Editing an antibody against a bacterial antitoxin

An arginine projects from a helix of this bacterial antitoxin, on a surface rich in lysines, and meets a tyrosine, an aspartate and a glutamate of the starting antibody Fv. All structures and binding outcomes here are computed predictions, not measurements.

The target: MGYYKTIEGKKYDGELLDHAEKMTSGSGDGRISMADAEKLIKAVKDGDSYTDIEKDSVSYIRKNYKWTDAADEWFRAEVKKWAATK

The starting design: VH: QVQLVQSGAEVKKPGASVKVSCKASGYTFTNYNINWVRQAPGQGLEWMGWINPKSGNTNYAQKVQGRVTMTADTSTSTAYMDLRSLRSDDTAVYYCARGGKNRTHIYYVDLRVWGQGTTVTVSS VL: DIVMTQTPLSLSVTPGQPASISCKSSQSQPEDYAKADEYWYLQKPGQPPQLLIYEFAVRASGVPDRFSGSGSGTDFTLKISRVEAEDVGIYYCMQNYKGRLTFGQGTKVEIK

Backbone model:
Amino acid sequence: MGYYKTIEGKKYDGELLDHAEKMTSGSGDGRISMADAEKLIKAVKDGDSYTDIEKDSVSYIRKNYKWTDAADEWFRAEVKKWAATK
Amino acid sequence: QVQLVQSGAEVKKPGASVKVSCKASGYTFTNYNINWVRQAPGQGLEWMGWINPKSGNTNYAQKVQGRVTMTADTSTSTAYMDLRSLRSDDTAVYYCARGGKNRTHIYYVDLRVWGQGTTVTVSS
Amino acid sequence: DIVMTQTPLSLSVTPGQPASISCKSSQSQPEDYAKADEYWYLQKPGQPPQLLIYEFAVRASGVPDRFSGSGSGTDFTLKISRVEAEDVGIYYCMQNYKGRLTFGQGTKVEIK
Repeated sequence: MGYYKTIEGKKYDGELLDHAEKMTSGSGDGRISMADAEKLIKAVKDGDSYTDIEKDSVSYIRKNYKWTDAADEWFRAEVKKWAATK
Repeated sequence: QVQLVQSGAEVKKPGASVKVSCKASGYTFTNYNINWVRQAPGQGLEWMGWINPKSGNTNYAQKVQGRVTMTADTSTSTAYMDLRSLRSDDTAVYYCARGGKNRTHIYYVDLRVWGQGTTVTVSS
Repeated sequence: DIVMTQTPLSLSVTPGQPASISCKSSQSQPEDYAKADEYWYLQKPGQPPQLLIYEFAVRASGVPDRFSGSGSGTDFTLKISRVEAEDVGIYYCMQNYKGRLTFGQGTKVEIK
């Protein structure tokens, strides 16, 4: 059984959400940076497949955390490219 | 429960104006954009624009730019779409739909909650 | 403005058989792909549209897993692994490019 977080009755990948929380809780402006986005994409790619829980978790992080414009645009493009190879 | 309820059907002559209302309930009205989408009889969906109820900022589709005004009344949680200089090809069902949170990047627009639609008929 | 081109415009499908709908964006520059996101809606007869897929591949709550979305760049696909009677209606792709929304022409899916 994997590590999950439940938010409003929906299950998410607990490790992915923990990464996003850690990246936005520091001394900066609370935004996911380009360096953070690169770490997040690696965590998504570490799995063998792009699962429904990973898809939901990526969507949650993209919508509920603040991002720099560069990081947001890069991450969205990378997720699409990686998902296309599966 | 999140709900959008629209005003009733309208019959108009060419050259007139129409104002459709969209009353929101079940959520914080000022936190989400309201989109307007229309559908002519037997045709596809056409986006008309959105309004941010908190700021009053709007973004209009090019086809209706100059003829449309979208407004929001935060005291009644109601959005309005006013279309002027009506033509017969404005005959359509007009929908309001709740868009994305207005504090999120503009790229995240899930039209999840739709009003029931308002039929506007423009005929001579 | 962007044009979203759906193919086919009409499908007649035997129940239990797969269906596939393609959507192509006129957005041609790679740097602009990052500023767009893609969606699929179903409009059943007499109803407002309902969201099926958002963020190109994420199923909305309550959407059966026989629906899947995929694609990148300019080409996006909705697949229904086994079409059922309740799946009839008109399917629309939509692209959100920097806050401006564009729907495809629609694909009517009906049971043969």

That arginine is Arg62. Antibody residues are marked VH or VL and numbered sequentially along each chain; unmarked residues are the target's. Each trial edits the reference, the best design so far, and edits carry forward only when a variant becomes the reference.

Q: VH Asp110 pairs with Lys63, VL Ala36's backbone hydrogen-bonds to Arg76 and Lys80, and VL Arg59 pairs with Asp52. Is predicted binding enhanced by glutamate, tryptophan and tyrosine in their respective places?

A: No, greatly diminished. The antibody cannot be placed reliably. Disturbed salt bridges or tryptophan's bulk could be responsible.

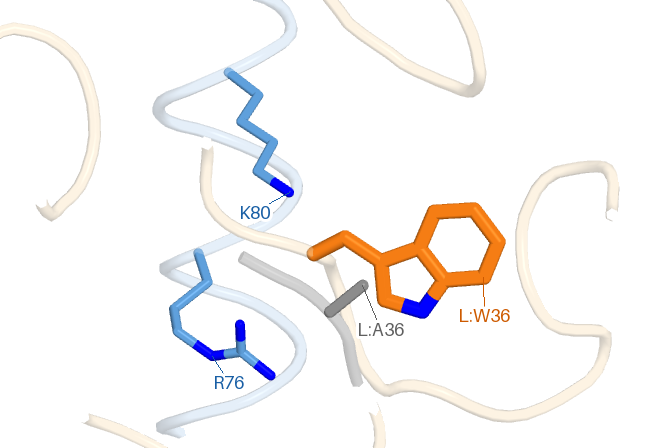
Tryptophan (orange) in place of VL Ala36 (gray), overlaid on the reference pose, with target Arg76 and Lys80 (blue). Dashes in these pictures mark polar contacts in a single prediction; the discussion ignores those that don't recur across predictions.

Q: VH Tyr107 lies against Arg76 and hydrogen-bonds to Glu73. For affinity, is glycine in its place, with leucine in place of Lys63's partner VH Asp110, positive, negative or null?

A: Strongly negative, by prediction. No dependable pose emerges, plausibly because a ring and a charge disappear together.

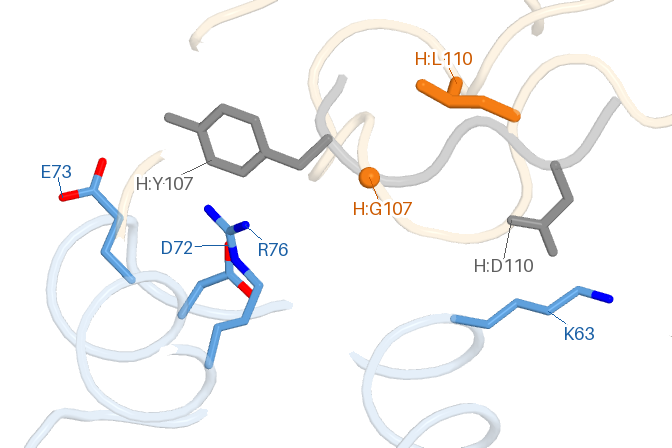
Glycine in place of VH Tyr107 and leucine in place of VH Asp110, with Lys63, Glu73 and Arg76.

Q: VH Arg103 has no steady contact, VL Ala34 touches Glu73 and Arg76, and VL Ala36 bonds to Arg76 and Lys80. Would tyrosine, tyrosine and tryptophan in their places bind less well?

A: Yes, less well in the model, with the pose uncertain. Large rings may crowd a loop that binds through its backbone.

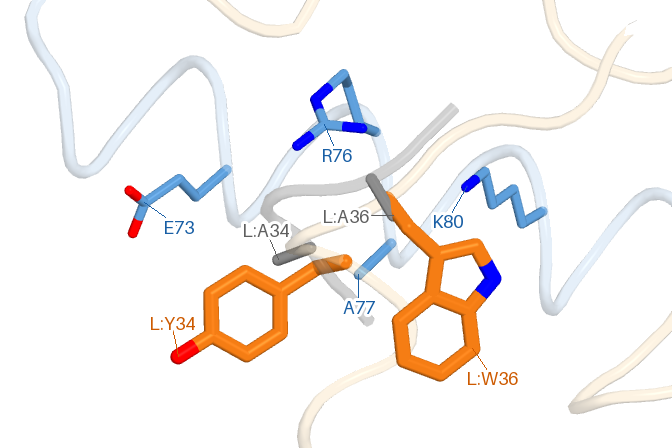
Tyrosine in place of VL Ala34 and tryptophan in place of VL Ala36, with Glu73, Arg76 and Lys80.

Q: VL Tyr54 rests on Lys63, VL Glu55 engages Ser59, Arg62 and Lys63, and VL Ala57 meets Lys55. Do arginine, aspartate and proline in their places undermine the reference?

A: Yes, predicted binding falls. The complex is unresolved, though arginine near Lys63 could be repelled.

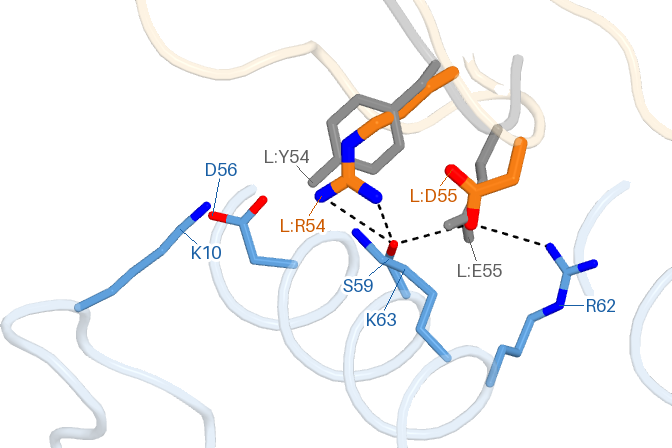
Arginine in place of VL Tyr54 and aspartate in place of VL Glu55, with Ser59, Arg62 and Lys63.

Q: VH Thr104 hydrogen-bonds to Lys63's backbone, and framework residue VL Tyr54 leans on that lysine. Is binding enhanced by isoleucine in place of each?

A: Yes, predicted binding is enhanced, and this becomes the reference. VH Ile104 nestles against Lys63, Asn64 and Tyr65, while VL Ile54 grazes Ser59 and Lys63. VH Lys101 gains a hydrogen bond to Asn64 and VL Asp37 a salt bridge to Arg76, although VH Tyr107 loosens. Broader nonpolar contact may help, but neither edit is tested alone.

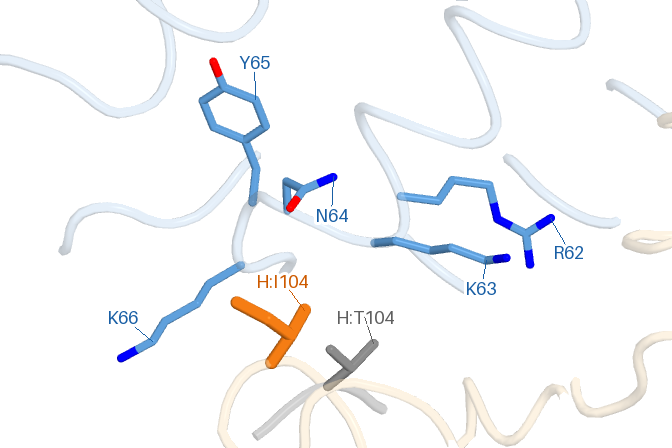
Isoleucine in place of VH Thr104, with Lys63, Asn64 and Tyr65.

Q: VH Ile104 covers Lys63 through Tyr65, VH Tyr108 hydrogen-bonds to Arg62, Asp72 and Arg76, and VL Lys35 touches Glu73. How do valine, phenylalanine and serine in their places rate?

A: Strongly negative for predicted affinity. No trustworthy pose remains. Each edit trims a contacting side chain, and the tyrosine's hydroxyl may be missed.

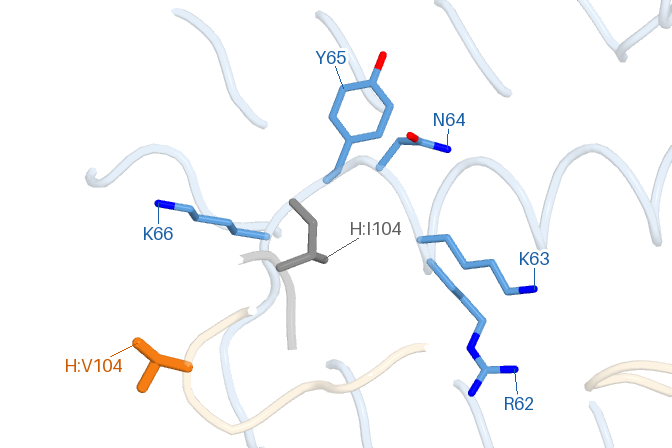
Valine in place of VH Ile104, overlaid on the reference pose, with Lys63, Asn64 and Tyr65.

Q: VH Tyr107 now skims Asp72, Glu73 and Arg76, beside the hydrogen-bonding VH Tyr108. Would valine and asparagine in their places bind less well?

A: Yes, less well, as modelled. Valine finds no steady partner and asparagine only brushes Lys63, probably too short to reach the tyrosine's partners.

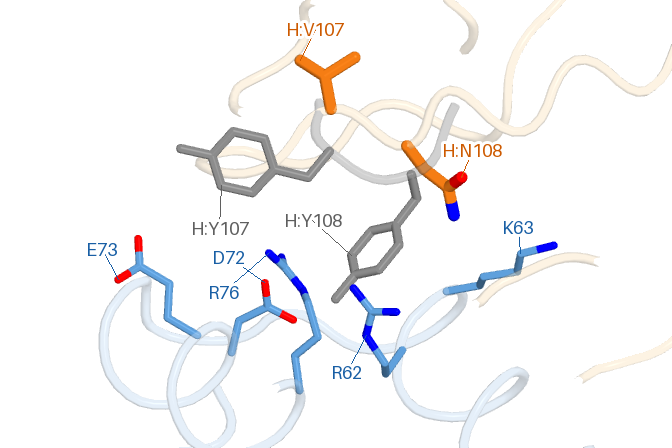
Valine in place of VH Tyr107 and asparagine in place of VH Tyr108, with Arg62, Asp72 and Arg76.

Q: VL Glu55 holds Ser59 and Arg62, and VL Val58 touches Lys55. Do aspartate and proline in their places undermine the reference?

A: Yes, severely, by prediction. Aspartate keeps the polar bonds but loses the packing, and proline still meets Lys55. The pose shifts, and VH Tyr108 loses its bond to Asp72. A shorter acid or stiffer loop may pull the antibody out of alignment.

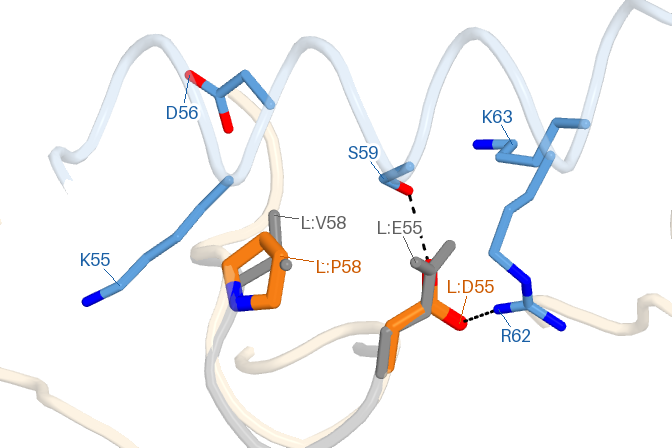
Aspartate in place of VL Glu55 and proline in place of VL Val58, with Lys55, Ser59 and Arg62.

Q: VH Tyr108 and VL Asp37 both engage Arg62 and Arg76. Is binding enhanced by glycine and threonine in their places?

A: No, computed binding is greatly diminished. The antibody has no clear placement, perhaps because both arginines lose partners at once.

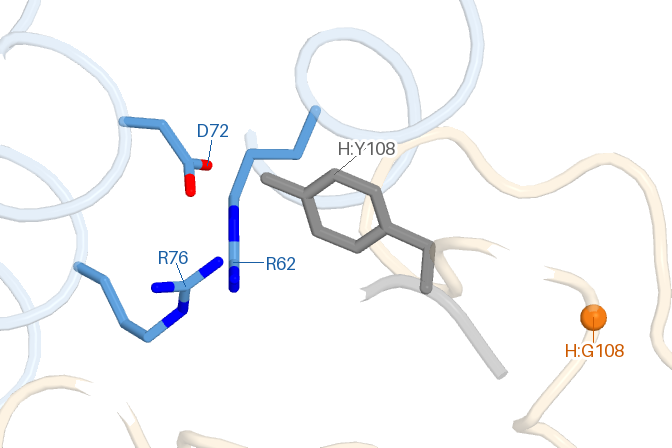
Glycine in place of VH Tyr108, overlaid on the reference pose, with Arg62, Asp72 and Arg76.

Q: VH Lys101 bonds to Asn64, VL Glu38 pairs with Lys80, and VL Phe56 covers Val79, Lys80 and Ala83. How do tyrosine, phenylalanine and glycine in their places rate?

A: Strongly negative for expected affinity, with no reliable pose. Depriving Lys80 of both its countercharge and its aromatic cover is a plausible cause.

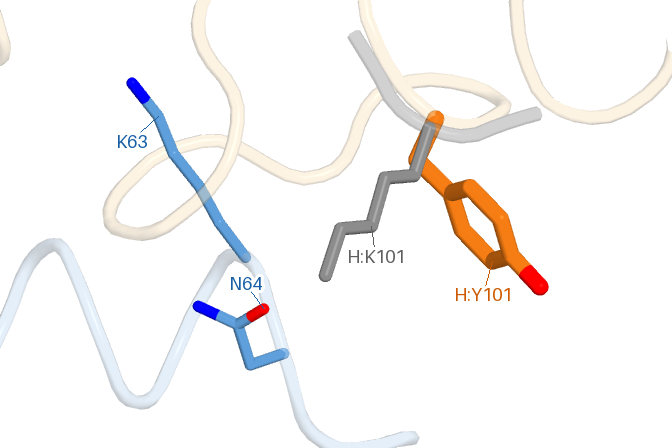
Tyrosine in place of VH Lys101, overlaid on the reference pose, with Lys63 and Asn64.

Q: VH Arg103 grazes Lys66, VL Asp37 bridges Arg62 and Arg76, and VL Ala57 just reaches Lys55. Would threonine, threonine and leucine in their places bind less well?

A: Yes, less well, the model predicts. VL Leu57 settles against Tyr50 and Lys55, but VH Thr103 has no steady contact and VL Thr37 cannot form salt bridges. The lost acid may outweigh the added packing.

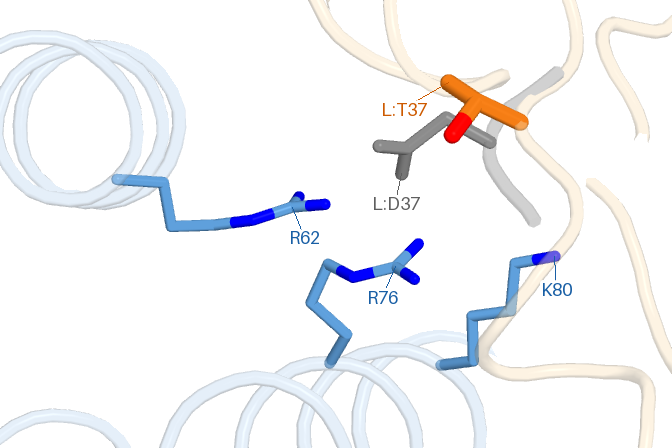
Threonine in place of VL Asp37, with Arg62, Arg76 and Lys80.

Q: VH Lys101 hydrogen-bonds to Asn64, and VL Ala36's backbone to Lys80. Do histidine and leucine in their places undermine the reference?

A: Yes, predicted binding drops sharply, and the pose is in doubt. Every enlargement of VL Ala36 so far fares poorly, suggesting limited room, though other edits always accompany it.

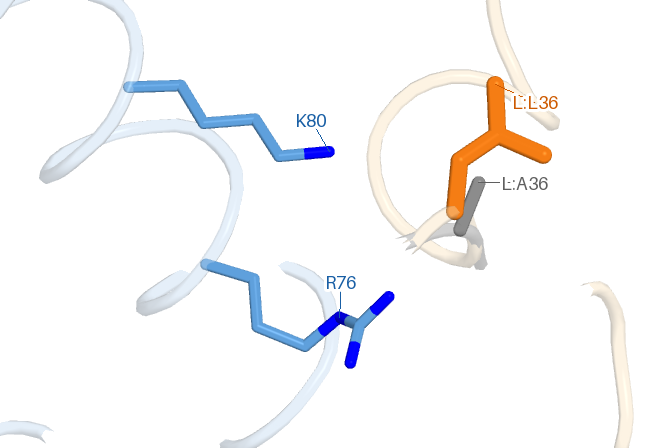
Leucine in place of VL Ala36, with Arg76 and Lys80.

Q: VL Lys35 touches Glu73, VL Asp37 bridges Arg62 and Arg76, and VL Ala57 brushes Lys55. Is binding enhanced by histidine, glutamate and leucine in their places?

A: Yes, enhanced in the prediction, making this the reference. VL His35 hydrogen-bonds to Glu73, VL Glu37 pairs with Arg62 alone, and VL Leu57 spans Tyr50, Lys55 and Ala83. VH His105 also gains a bond to Asp72. Leucine previously accompanied a loss, so its packing may pay off only alongside suitable polar contacts.

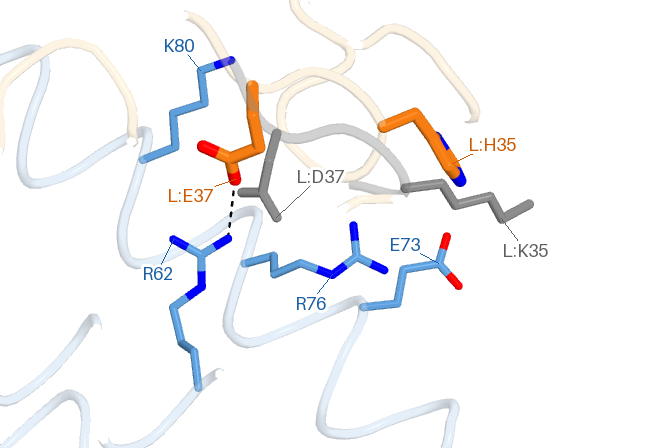
Histidine in place of VL Lys35 and glutamate in place of VL Asp37, with Arg62, Glu73 and Arg76.

Q: VH Asn31 lacks a steady partner, VL Glu37 pairs with Arg62, and VL Leu57 spans Tyr50, Lys55 and Ala83. How do aspartate, aspartate and isoleucine in their places rate?

A: Negative for predicted affinity. Isoleucine keeps leucine's neighbors and VL Asp37 regains Arg76, while VH His105 loses its Asp72 bond. These contacts do not clearly explain the decline.

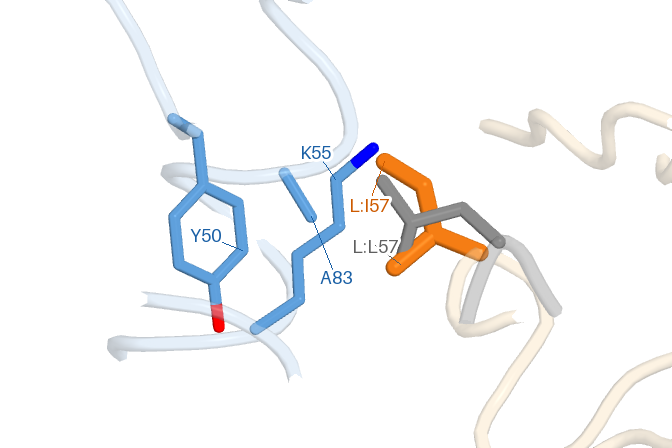
Isoleucine in place of VL Leu57, with Tyr50, Lys55 and Ala83.

Q: VL Glu38 pairs with Lys80, VL Leu57 occupies the Tyr50 patch, and VL Ser61 skims Lys10. Would serine, phenylalanine and threonine in their places bind less well?

A: Yes, far less well, as computed. Phenylalanine keeps the patch and threonine bonds to Lys10, but serine loses Lys80, which turns to VL Glu37. VL Glu55 also loses its packing against Ser59 and Arg62. The rearranged acids may fit less well.

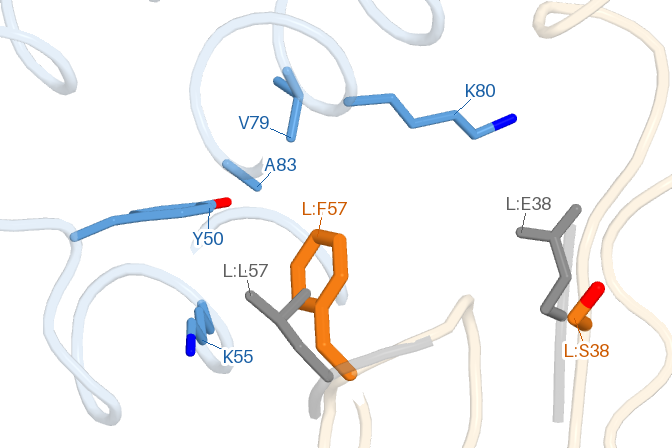
Serine in place of VL Glu38 and phenylalanine in place of VL Leu57, with Tyr50, Lys55 and Lys80.

Q: VL Glu55 holds Ser59, Arg62 and Lys63; VL Phe56 covers Lys80, Ala83 and Ala84; VL Leu57 meets the Tyr50 patch. Do threonine, valine and glutamate in their places undermine the reference?

A: Yes, modelled binding suffers heavily, with no convincing pose. CDR-L2 probably sacrifices salt bridges and aromatic packing while putting charge where a hydrocarbon fitted.

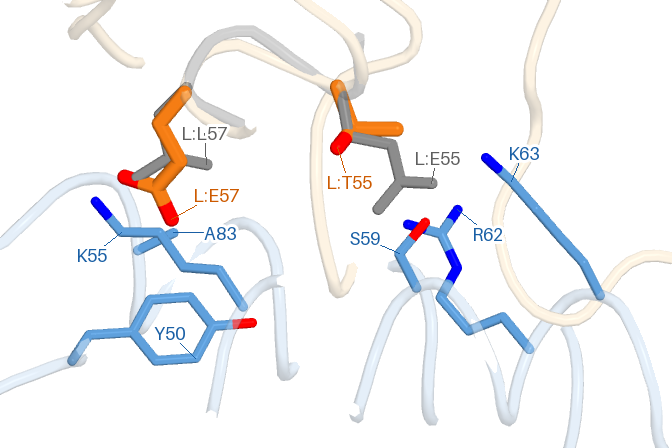
Threonine in place of VL Glu55 and glutamate in place of VL Leu57, overlaid on the reference pose, with Tyr50, Arg62 and Lys63.

Q: VH Tyr108 now rests on Lys63, VL Tyr33 on Ala77, Lys80 and Lys81, and VL Phe56 on Lys80, Ala83 and Ala84. Is binding enhanced by aspartate, alanine and tyrosine in their places?

A: No, predicted binding is greatly diminished. Aspartate gains a salt bridge to Lys63, but both VL positions retain only Lys80. The new charge pair apparently cannot repay the lost packing.

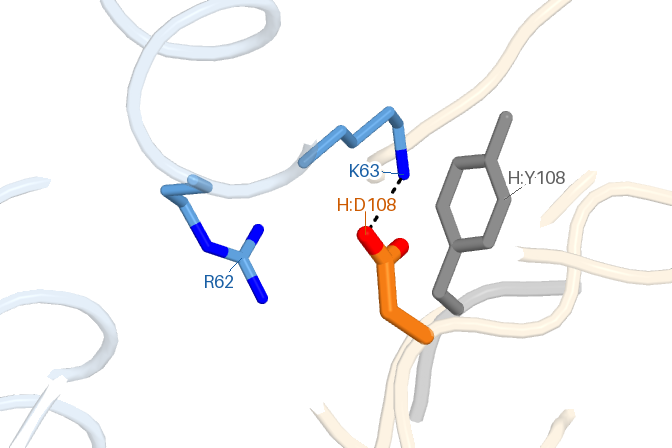
Aspartate in place of VH Tyr108, with Arg62 and Lys63.

Q: VH Pro53, VH Asn102 and VH Arg112 make no lasting target contact. How do threonine, valine and aspartate in their places rate?

A: Positive for predicted affinity, and this becomes the reference. None of the new residues steadily touches the target, and VH His105 trades its Asp72 bond for packing against Arg76, so contacts explain little. VH Arg112 sits near Lys63 in the starting design, and reversing its charge may ease repulsion, but that edit is not isolated.

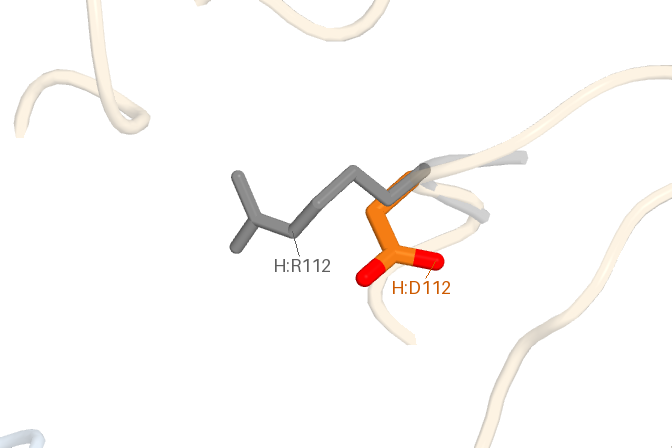
Aspartate in place of VH Arg112, with no target residue close enough to draw.

That variant is the best overall, predicted to bind far better than the start. It carries VH Thr53, VH Val102, VH Ile104, VH Asp112, VL His35, VL Glu37, VL Ile54 and VL Leu57.

Its sequence: VH: QVQLVQSGAEVKKPGASVKVSCKASGYTFTNYNINWVRQAPGQGLEWMGWINTKSGNTNYAQKVQGRVTMTADTSTSTAYMDLRSLRSDDTAVYYCARGGKVRIHIYYVDLDVWGQGTTVTVSS VL: DIVMTQTPLSLSVTPGQPASISCKSSQSQPEDYAHAEEYWYLQKPGQPPQLLIIEFLVRASGVPDRFSGSGSGTDFTLKISRVEAEDVGIYYCMQNYKGRLTFGQGTKVEIK

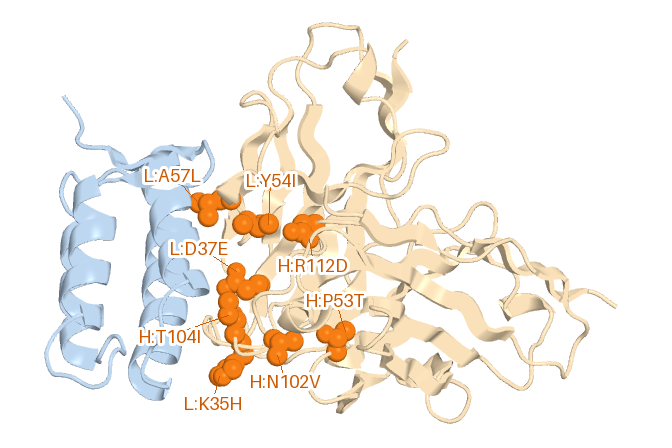
The final complex, with the target pale blue, the antibody pale orange and side chains that differ from the start as orange spheres.

The predictions favor well-placed acids facing this target's basic residues: VL Glu37 and VL Glu55 at Arg62, VL Glu55 and VH Asp110 at Lys63, and VL Glu38 at Lys80. Other polar partners complete the pattern, with VL Arg59 at Asp52, VL His35 at Glu73 and VH Lys101 at Asn64.

They also favor rings against the helices at VH Tyr107, VH Tyr108, VL Tyr33 and VL Phe56, with aliphatic side chains at VH Ile104 and VL Leu57. Because the edits come in groups, each preference is an inference, but the predictions argue against enlarging VL Ala36, shortening VL Glu55, putting proline in CDR-L2, neutralizing the interface acids or trading those rings for small side chains.